Designing a minibinder against a Roseovarius META domain-containing protein

The target is a META domain-containing protein from Roseovarius.

Target sequence: MKELAAIIAALLSLNTCQKDETVTAYGGMGSWQLSKVSNTQVQQNIVLQLGAHGDVSVITPCTVMTARQIAPYPWFQLDDVREYSRNCPPTSVDTRAVSTIRRATLVEVVGDVLILSTDNDFDLEFSRRN

Starting binder sequence: NSPRLRAKLMIHLAKFAAKYPGGKELFDVFDEIKRAKGIEDNEEILELFRETAKEFGIVPDEEIEKGIEEAREFLASQ

The predicted pose of the binder on its target:
Amino acid sequence: MKELAAIIAALLSLNTCQKDETVTAYGGMGSWQLSKVSNTQVQQNIVLQLGAHGDVSVITPCTVMTARQIAPYPWFQLDDVREYSRNCPPTSVDTRAVSTIRRATLVEVVGDVLILSTDNDFDLEFSRRN
Amino acid sequence: NSPRLRAKLMIHLAKFAAKYPGGKELFDVFDEIKRAKGIEDNEEILELFRETAKEFGIVPDEEIEKGIEEAREFLASQ
Repeated sequence: MKELAAIIAALLSLNTCQKDETVTAYGGMGSWQLSKVSNTQVQQNIVLQLGAHGDVSVITPCTVMTARQIAPYPWFQLDDVREYSRNCPPTSVDTRAVSTIRRATLVEVVGDVLILSTDNDFDLEFSRRN
Repeated sequence: NSPRLRAKLMIHLAKFAAKYPGGKELFDVFDEIKRAKGIEDNEEILELFRETAKEFGIVPDEEIEKGIEEAREFLASQ
């Protein structure tokens, strides 16, 4: 395909084809409800919020995590991570979800589905909230 | 061709590409072209990935074809 080859060559000739924006600019803006952990439906009230300038919040009944997403979409990397206790013991699902989000390296959004994935293929799936 | 399967395919291809030096840039270029052309069909996505990887020249052709087949098997398992 001559058009594809020309596009690729032009992009390579300019040294870089890196996106400057996080997932928020590519359909990720807003609030997302955890729906699956490693392909298993979950009922826990875990919310991922993605905002401007890479702002990230994870809200569970017993933990709030804030961070800043610093990698260009579809790559995912959190910086400035802070965790706050809400004075109750988190469940194992909540603990794993927060830990997985902290370790995620890829994010993808298609419509109302958001998936975070780690290097060891552990996935969290989210559905868009109203 | 559900949105969920498409998202999983894209993550799978990103991980495949990232195994090679320069593979993240390969994936980023592929993704940019995919979005620009509005490609949403999984087989069309795979064909674009194949052609982009061949143009980049950082993945041997045999490994590209194995990667495409592995992606199809991955999708079938989902």

All structures and binding outcomes here are computed predictions, and none has been tested by experiment.

1. The Met10Arg mutant should bind the target far less avidly than the starting design. In the binder's first helix, Met10 rests against target Glu108. Arginine keeps that contact, forms a salt bridge with it and hydrogen-bonds to target Tyr73. These apparent gains do not explain the decline, and methionine stays.

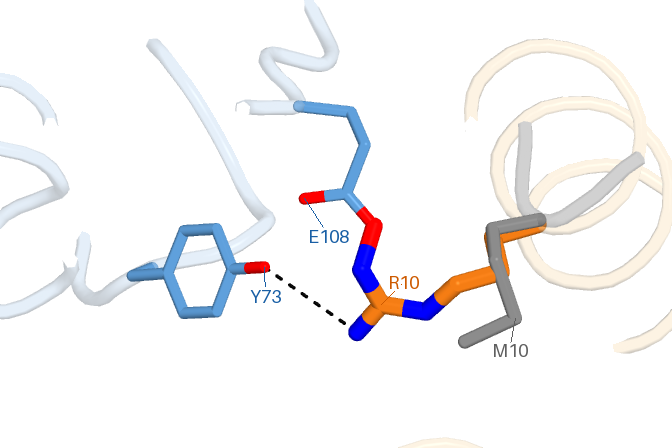
Met10Arg beside target Tyr73 and Glu108, with the old side chain gray, the new one orange and target residues blue. Each close-up shows one of several predicted models, with close polar atoms joined by dashes; some don't hold up in repeat predictions, and the text doesn't count them.

2. The Lys15Gln variant's engagement with the target likely fades. Binder Lys15, also in the first helix, touches target Leu106, hydrogen-bonds to Ser117 and the Thr118 backbone, and forms a salt bridge with Asp121. Glutamine keeps the hydrogen bonds but loses the charge pairing, perhaps without enough nonpolar surface to compensate. The swap is dropped.

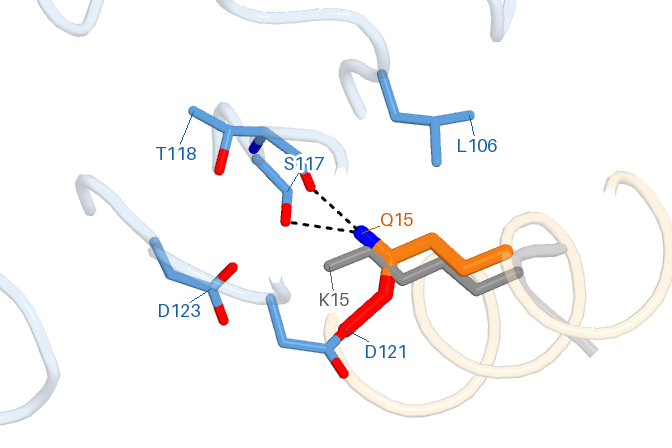
Lys15Gln near target Leu106, Ser117, Thr118 and Asp121.

3. Lys15Ile versus the starting design: stronger predicted binding. Isoleucine gives up lysine's polar bonds and lies against target Leu106, Asp119 and Asp121. Binder Ile11 now reaches target Leu106 and binder His12 hydrogen-bonds to target Asp121, although binder Ala7 and Met10 lose contacts. The new fit apparently outweighs the lost salt bridge, and this becomes the best design so far.

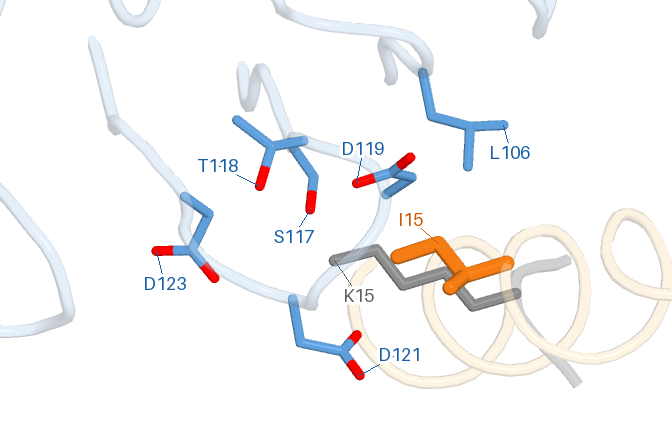
Lys15Ile near target Leu106, Asp119 and Asp121.

4. In the design combining Ala14Asp, Lys24Ile and Glu51Thr, predicted recognition of the target is far poorer. Beforehand, binder Ala14 sits against target Trp75 and Leu106, binder Lys24 meets the same tryptophan, and binder Glu51 grazes target Leu4. The variant cannot be placed reliably and is discarded. A charge at the nonpolar Ala14 site is a plausible cause, but no swap is isolated.

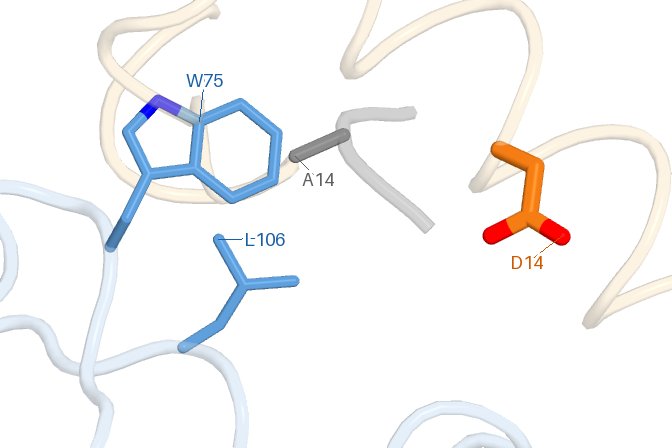
Ala14Asp near target Trp75 and Leu106, with the variant laid onto the earlier design's pose.

5. After His12Arg, the computed affinity is much lower. This first-helix histidine lies against target Asp121 and hydrogen-bonds to it, whereas arginine offers a salt bridge instead. Binder Asp28 and Phe74 also lose touch with target Cys17 and Asp121, respectively. The longer side chain may disturb the fit, and histidine is retained.

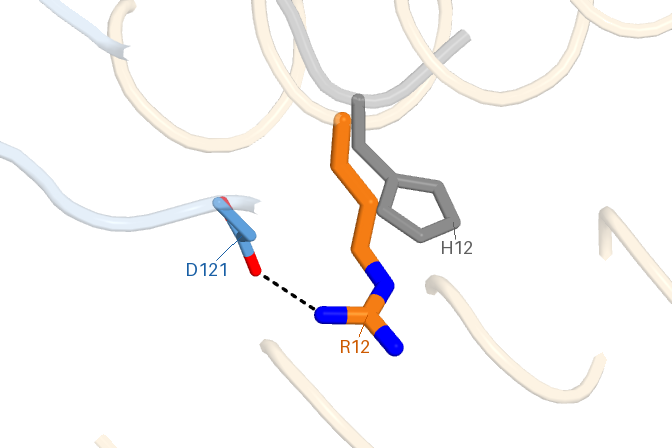
His12Arg beside target Asp121.

6. Binding after Ile15Lys, Asp31Thr and Glu32Lys is predicted to be stronger. The restored Lys15 regains its bonds to target Ser117, Thr118 and Asp121, while binder His12 lets go of that aspartate. In the second helix, position 31 trades a glancing contact with target Lys19 for one with Tyr73. Position 32 stays against target Leu11, leaves Cys17 and gains a hydrogen bond to Asn15. No single swap can take the credit, and all three carry forward in the best design so far.

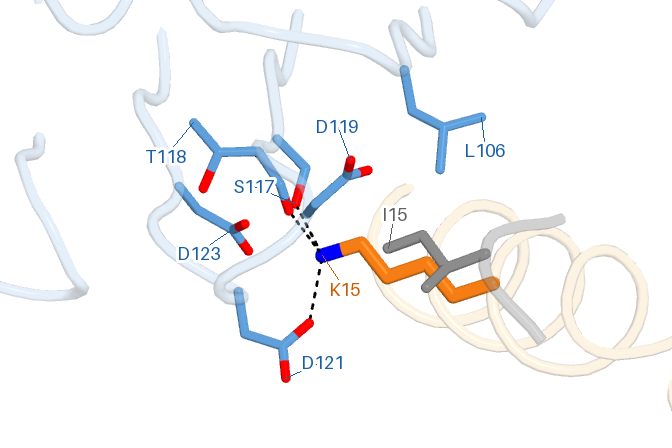
Ile15Lys near target Leu106, Ser117, Thr118 and Asp121.

7. The Asp28Glu mutant should bind about as well as the best design so far. Either acid at this second-helix position hydrogen-bonds to target Trp75, and the longer glutamate also leans against it. The extra contact brings no clear benefit, so aspartate stays.

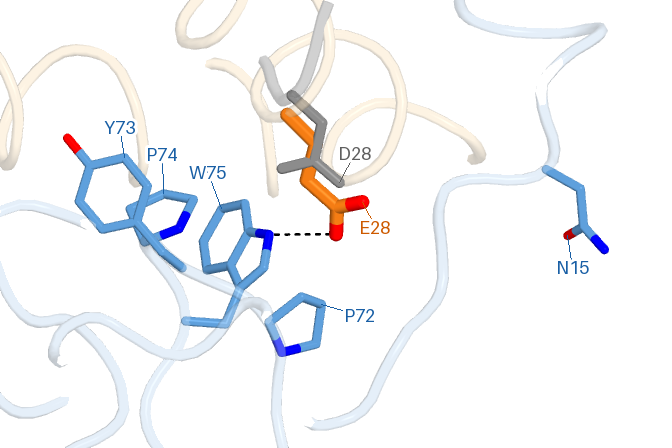
Asp28Glu near target Tyr73, Pro74 and Trp75.

8. The Ile11Gln variant's engagement with the target likely fades sharply. Binder Ile11 nestles against the target's strand residues Glu108, Ile115 and Ser117. Glutamine hydrogen-bonds to target Ser117 and the Ile115 backbone, but binder Lys15 loses its own hydrogen bonds and binder Ala14 leaves target Trp75. A polar group here may compete with its neighbours, and it is not kept.

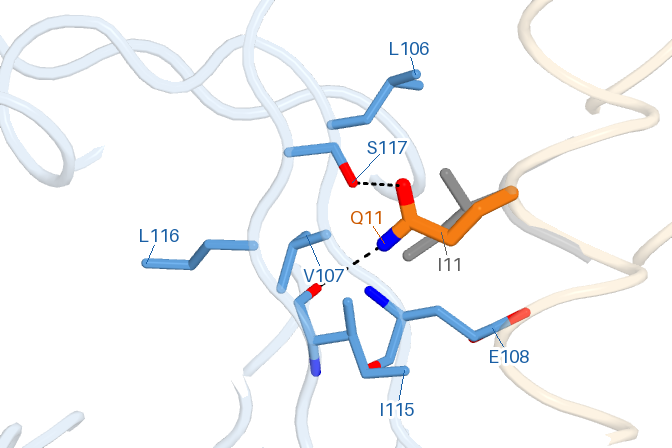
Ile11Gln near target Glu108, Ile115 and Ser117.

9. Ile33Met versus the best design so far: roughly equivalent in prediction. From the second helix, Ile33 touches Ile7 and Leu11 of the target's N-terminal helix. Methionine finds no lasting contact, and binder Val29 and Glu55 also lose contacts with that helix. This patch seems forgiving, but the swap is not adopted.

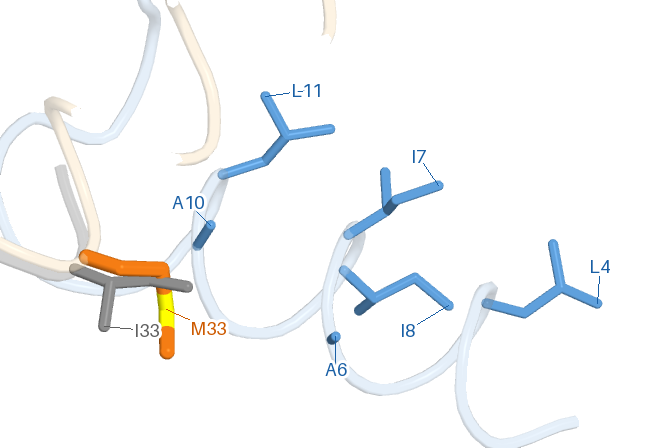
Ile33Met near target Ile7, Ile8 and Leu11.

10. In the design combining Arg4Lys, Ile11Ser and Phe56Glu, modelled recognition of the target is far poorer. Binder Arg4 ordinarily bonds to target Asn39 and Glu125, binder Ile11 covers the strands, and third-helix Phe56 meets target Ile8 and Leu12. No dependable arrangement emerges for the variant, which is rejected. Losing hydrophobic side chains could explain this, though the effects cannot be separated.

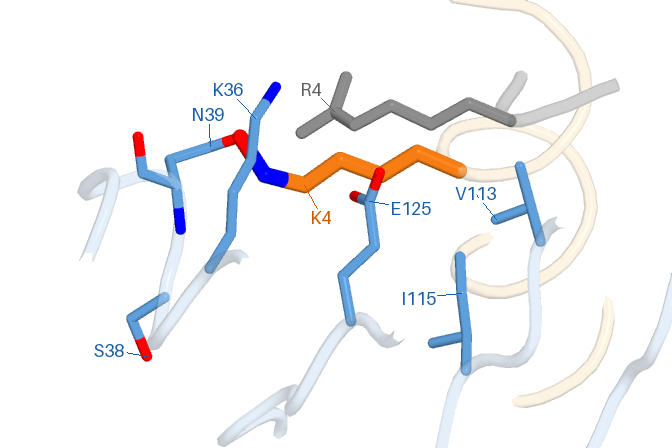
Arg4Lys near target Lys36, Asn39 and Glu125.

11. After Arg6Met, Ile11Asn and Lys32His, the expected affinity is lower. Met6 keeps arginine's contact with target Val110 and adds Glu108. Asn11 leaves target Glu108 and Ile115 and hydrogen-bonds to Asp121 and the Thr118 backbone, while position 32 moves from target Leu11 and Asn15 to Tyr26 and Tyr73. The whole binder shifts, blame cannot be assigned to one swap, and none is kept.

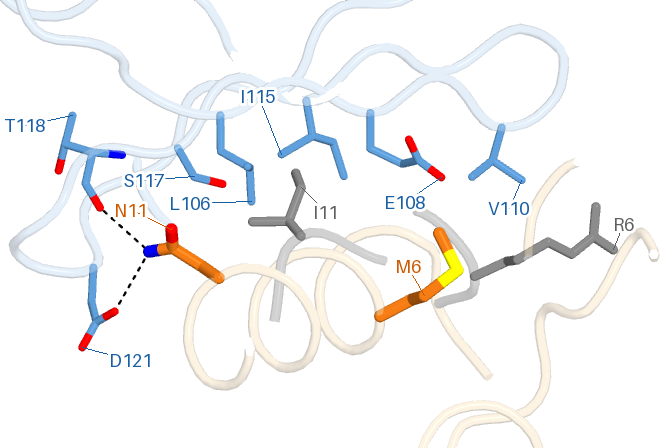
Ile11Asn and Arg6Met near target Glu108, Val110, Thr118 and Asp121.

12. Binding after Ala7Val is predicted to be much weaker. First-helix Ala7 fits against target Glu108, Val110 and Ile115. Valine also reaches target Val109, but neighbouring binder Lys8 loses its salt bridges to target Asp123 and Glu125. The added bulk may keep the helix from seating closely, so alanine remains.

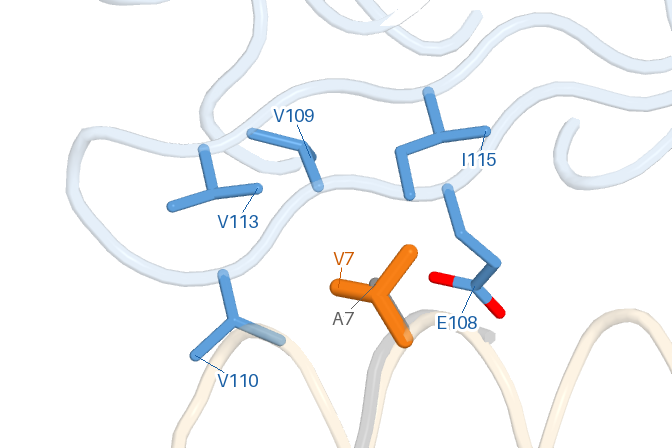
Ala7Val near target Glu108, Val109, Val110 and Ile115.

13. The Ala7Glu mutant should bind far less avidly than the best design so far. Its placement is too uncertain to assign contacts. Glutamate would bring both bulk and negative charge to alanine's spot beside target Glu108, which again suggests a site suited to a small residue. The swap is dropped.

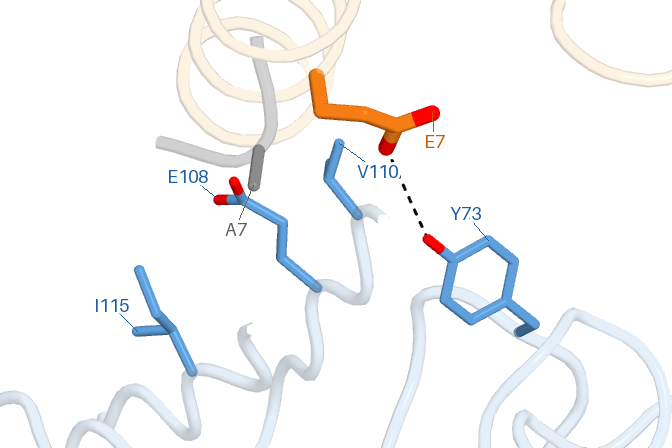
Ala7Glu near target Glu108, Val110 and Ile115.

14. The Ile11Leu variant's engagement with the target likely weakens. Leucine keeps isoleucine's partners and adds target Leu106 and Val107, yet binder Lys15 loses its hydrogen bond to the target's Thr118 backbone. Shape appears to matter here alongside hydrophobicity, and isoleucine stays.

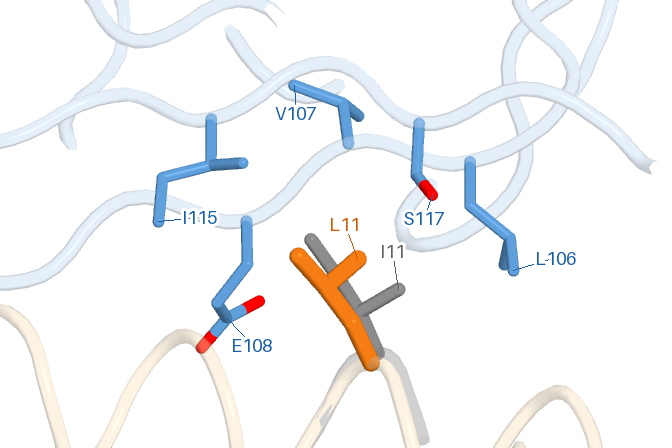
Ile11Leu near target Leu106, Val107, Glu108, Ile115 and Ser117.

15. Ala14Leu, Asp28Glu and Arg35Asn together versus the best design so far: much weaker predicted binding. Leu14 adds target Pro74 to alanine's partners, Glu28 only brushes the Trp75 loop, and Asn35 loses arginine's contact with target Tyr26. Binder Arg4, Ala7 and Ile11 shed contacts too, despite some gains nearby. Since Asp28Glu alone is about neutral, suspicion falls on the other swaps or the combination. None carries forward.

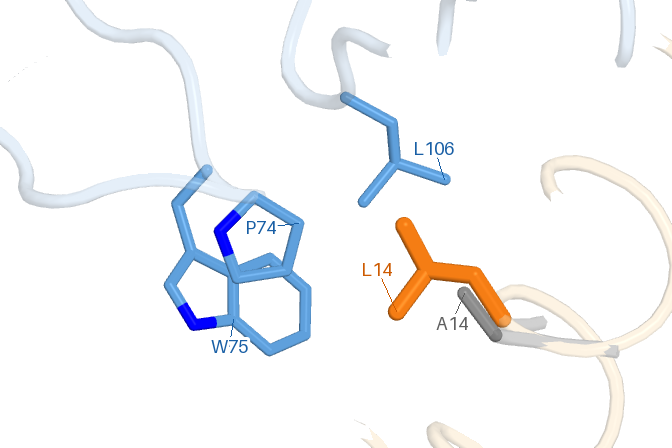
Ala14Leu near target Pro74, Trp75 and Leu106.

16. In the design combining Pro3Arg, Lys32His and Gln78Tyr, predicted recognition of the target is essentially intact. Arg3 keeps proline's contact with target Val110 and adds a salt bridge to Asp112. His32 holds target Leu11 but loses the Asn15 hydrogen bond, and the binder's last residue still only skims target Asn39. The effects may be small or may cancel, and the swaps are not adopted.

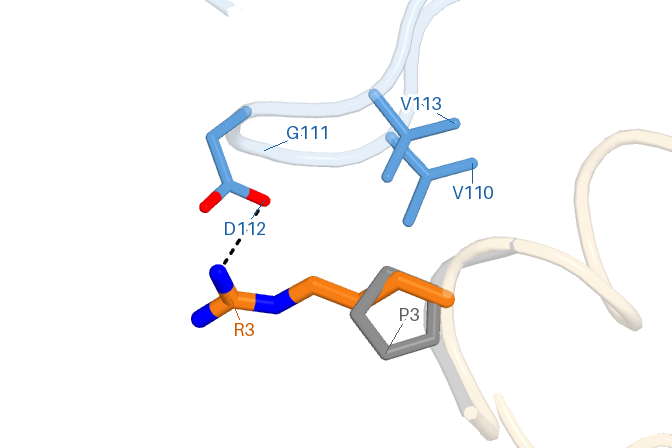
Pro3Arg near target Val110 and Asp112.

The best design overall is design 6, which is predicted to bind far better than the start. Because position 15 returns to lysine, it differs from the start only by Asp31Thr and Glu32Lys.

Final binder sequence: NSPRLRAKLMIHLAKFAAKYPGGKELFDVFTKIKRAKGIEDNEEILELFRETAKEFGIVPDEEIEKGIEEAREFLASQ

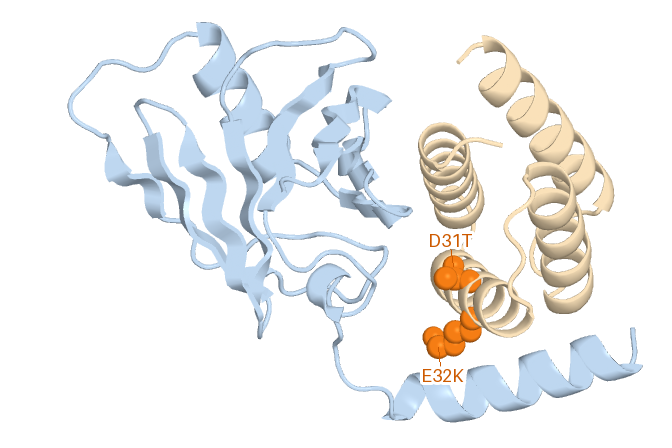
The final complex, with the target pale blue, the binder pale orange and the side chains changed by Asp31Thr and Glu32Lys as orange spheres.

The predictions favor a binder whose first helix sits closely on the target's strands, with a small alanine at position 7, methionine over arginine at 10 and isoleucine at 11. Alanine at 14 also looks prudent, though it is only changed alongside other residues. Around this centre, binder Arg4, Lys8 and Lys15 supply positive charge to the target's acidic Asp121, Asp123 and Glu125. Position 15 can also work through nonpolar contact: as a lone swap, isoleucine improves on lysine, whereas glutamine falls short.

Further along, binder Lys24, Phe27 and either acid at 28 meet target Trp75, while binder Val29, Ile33 and Phe56 offer hydrophobic surface to the target's N-terminal helix. At binder positions 31 and 32, threonine and lysine are favored as a pair over the original acids. The predictions argue against bulk or negative charge at 7, polar or differently branched side chains at 11, and arginine at 10 or, in the Ile15 background, at 12, even when such swaps add a hydrogen bond or salt bridge.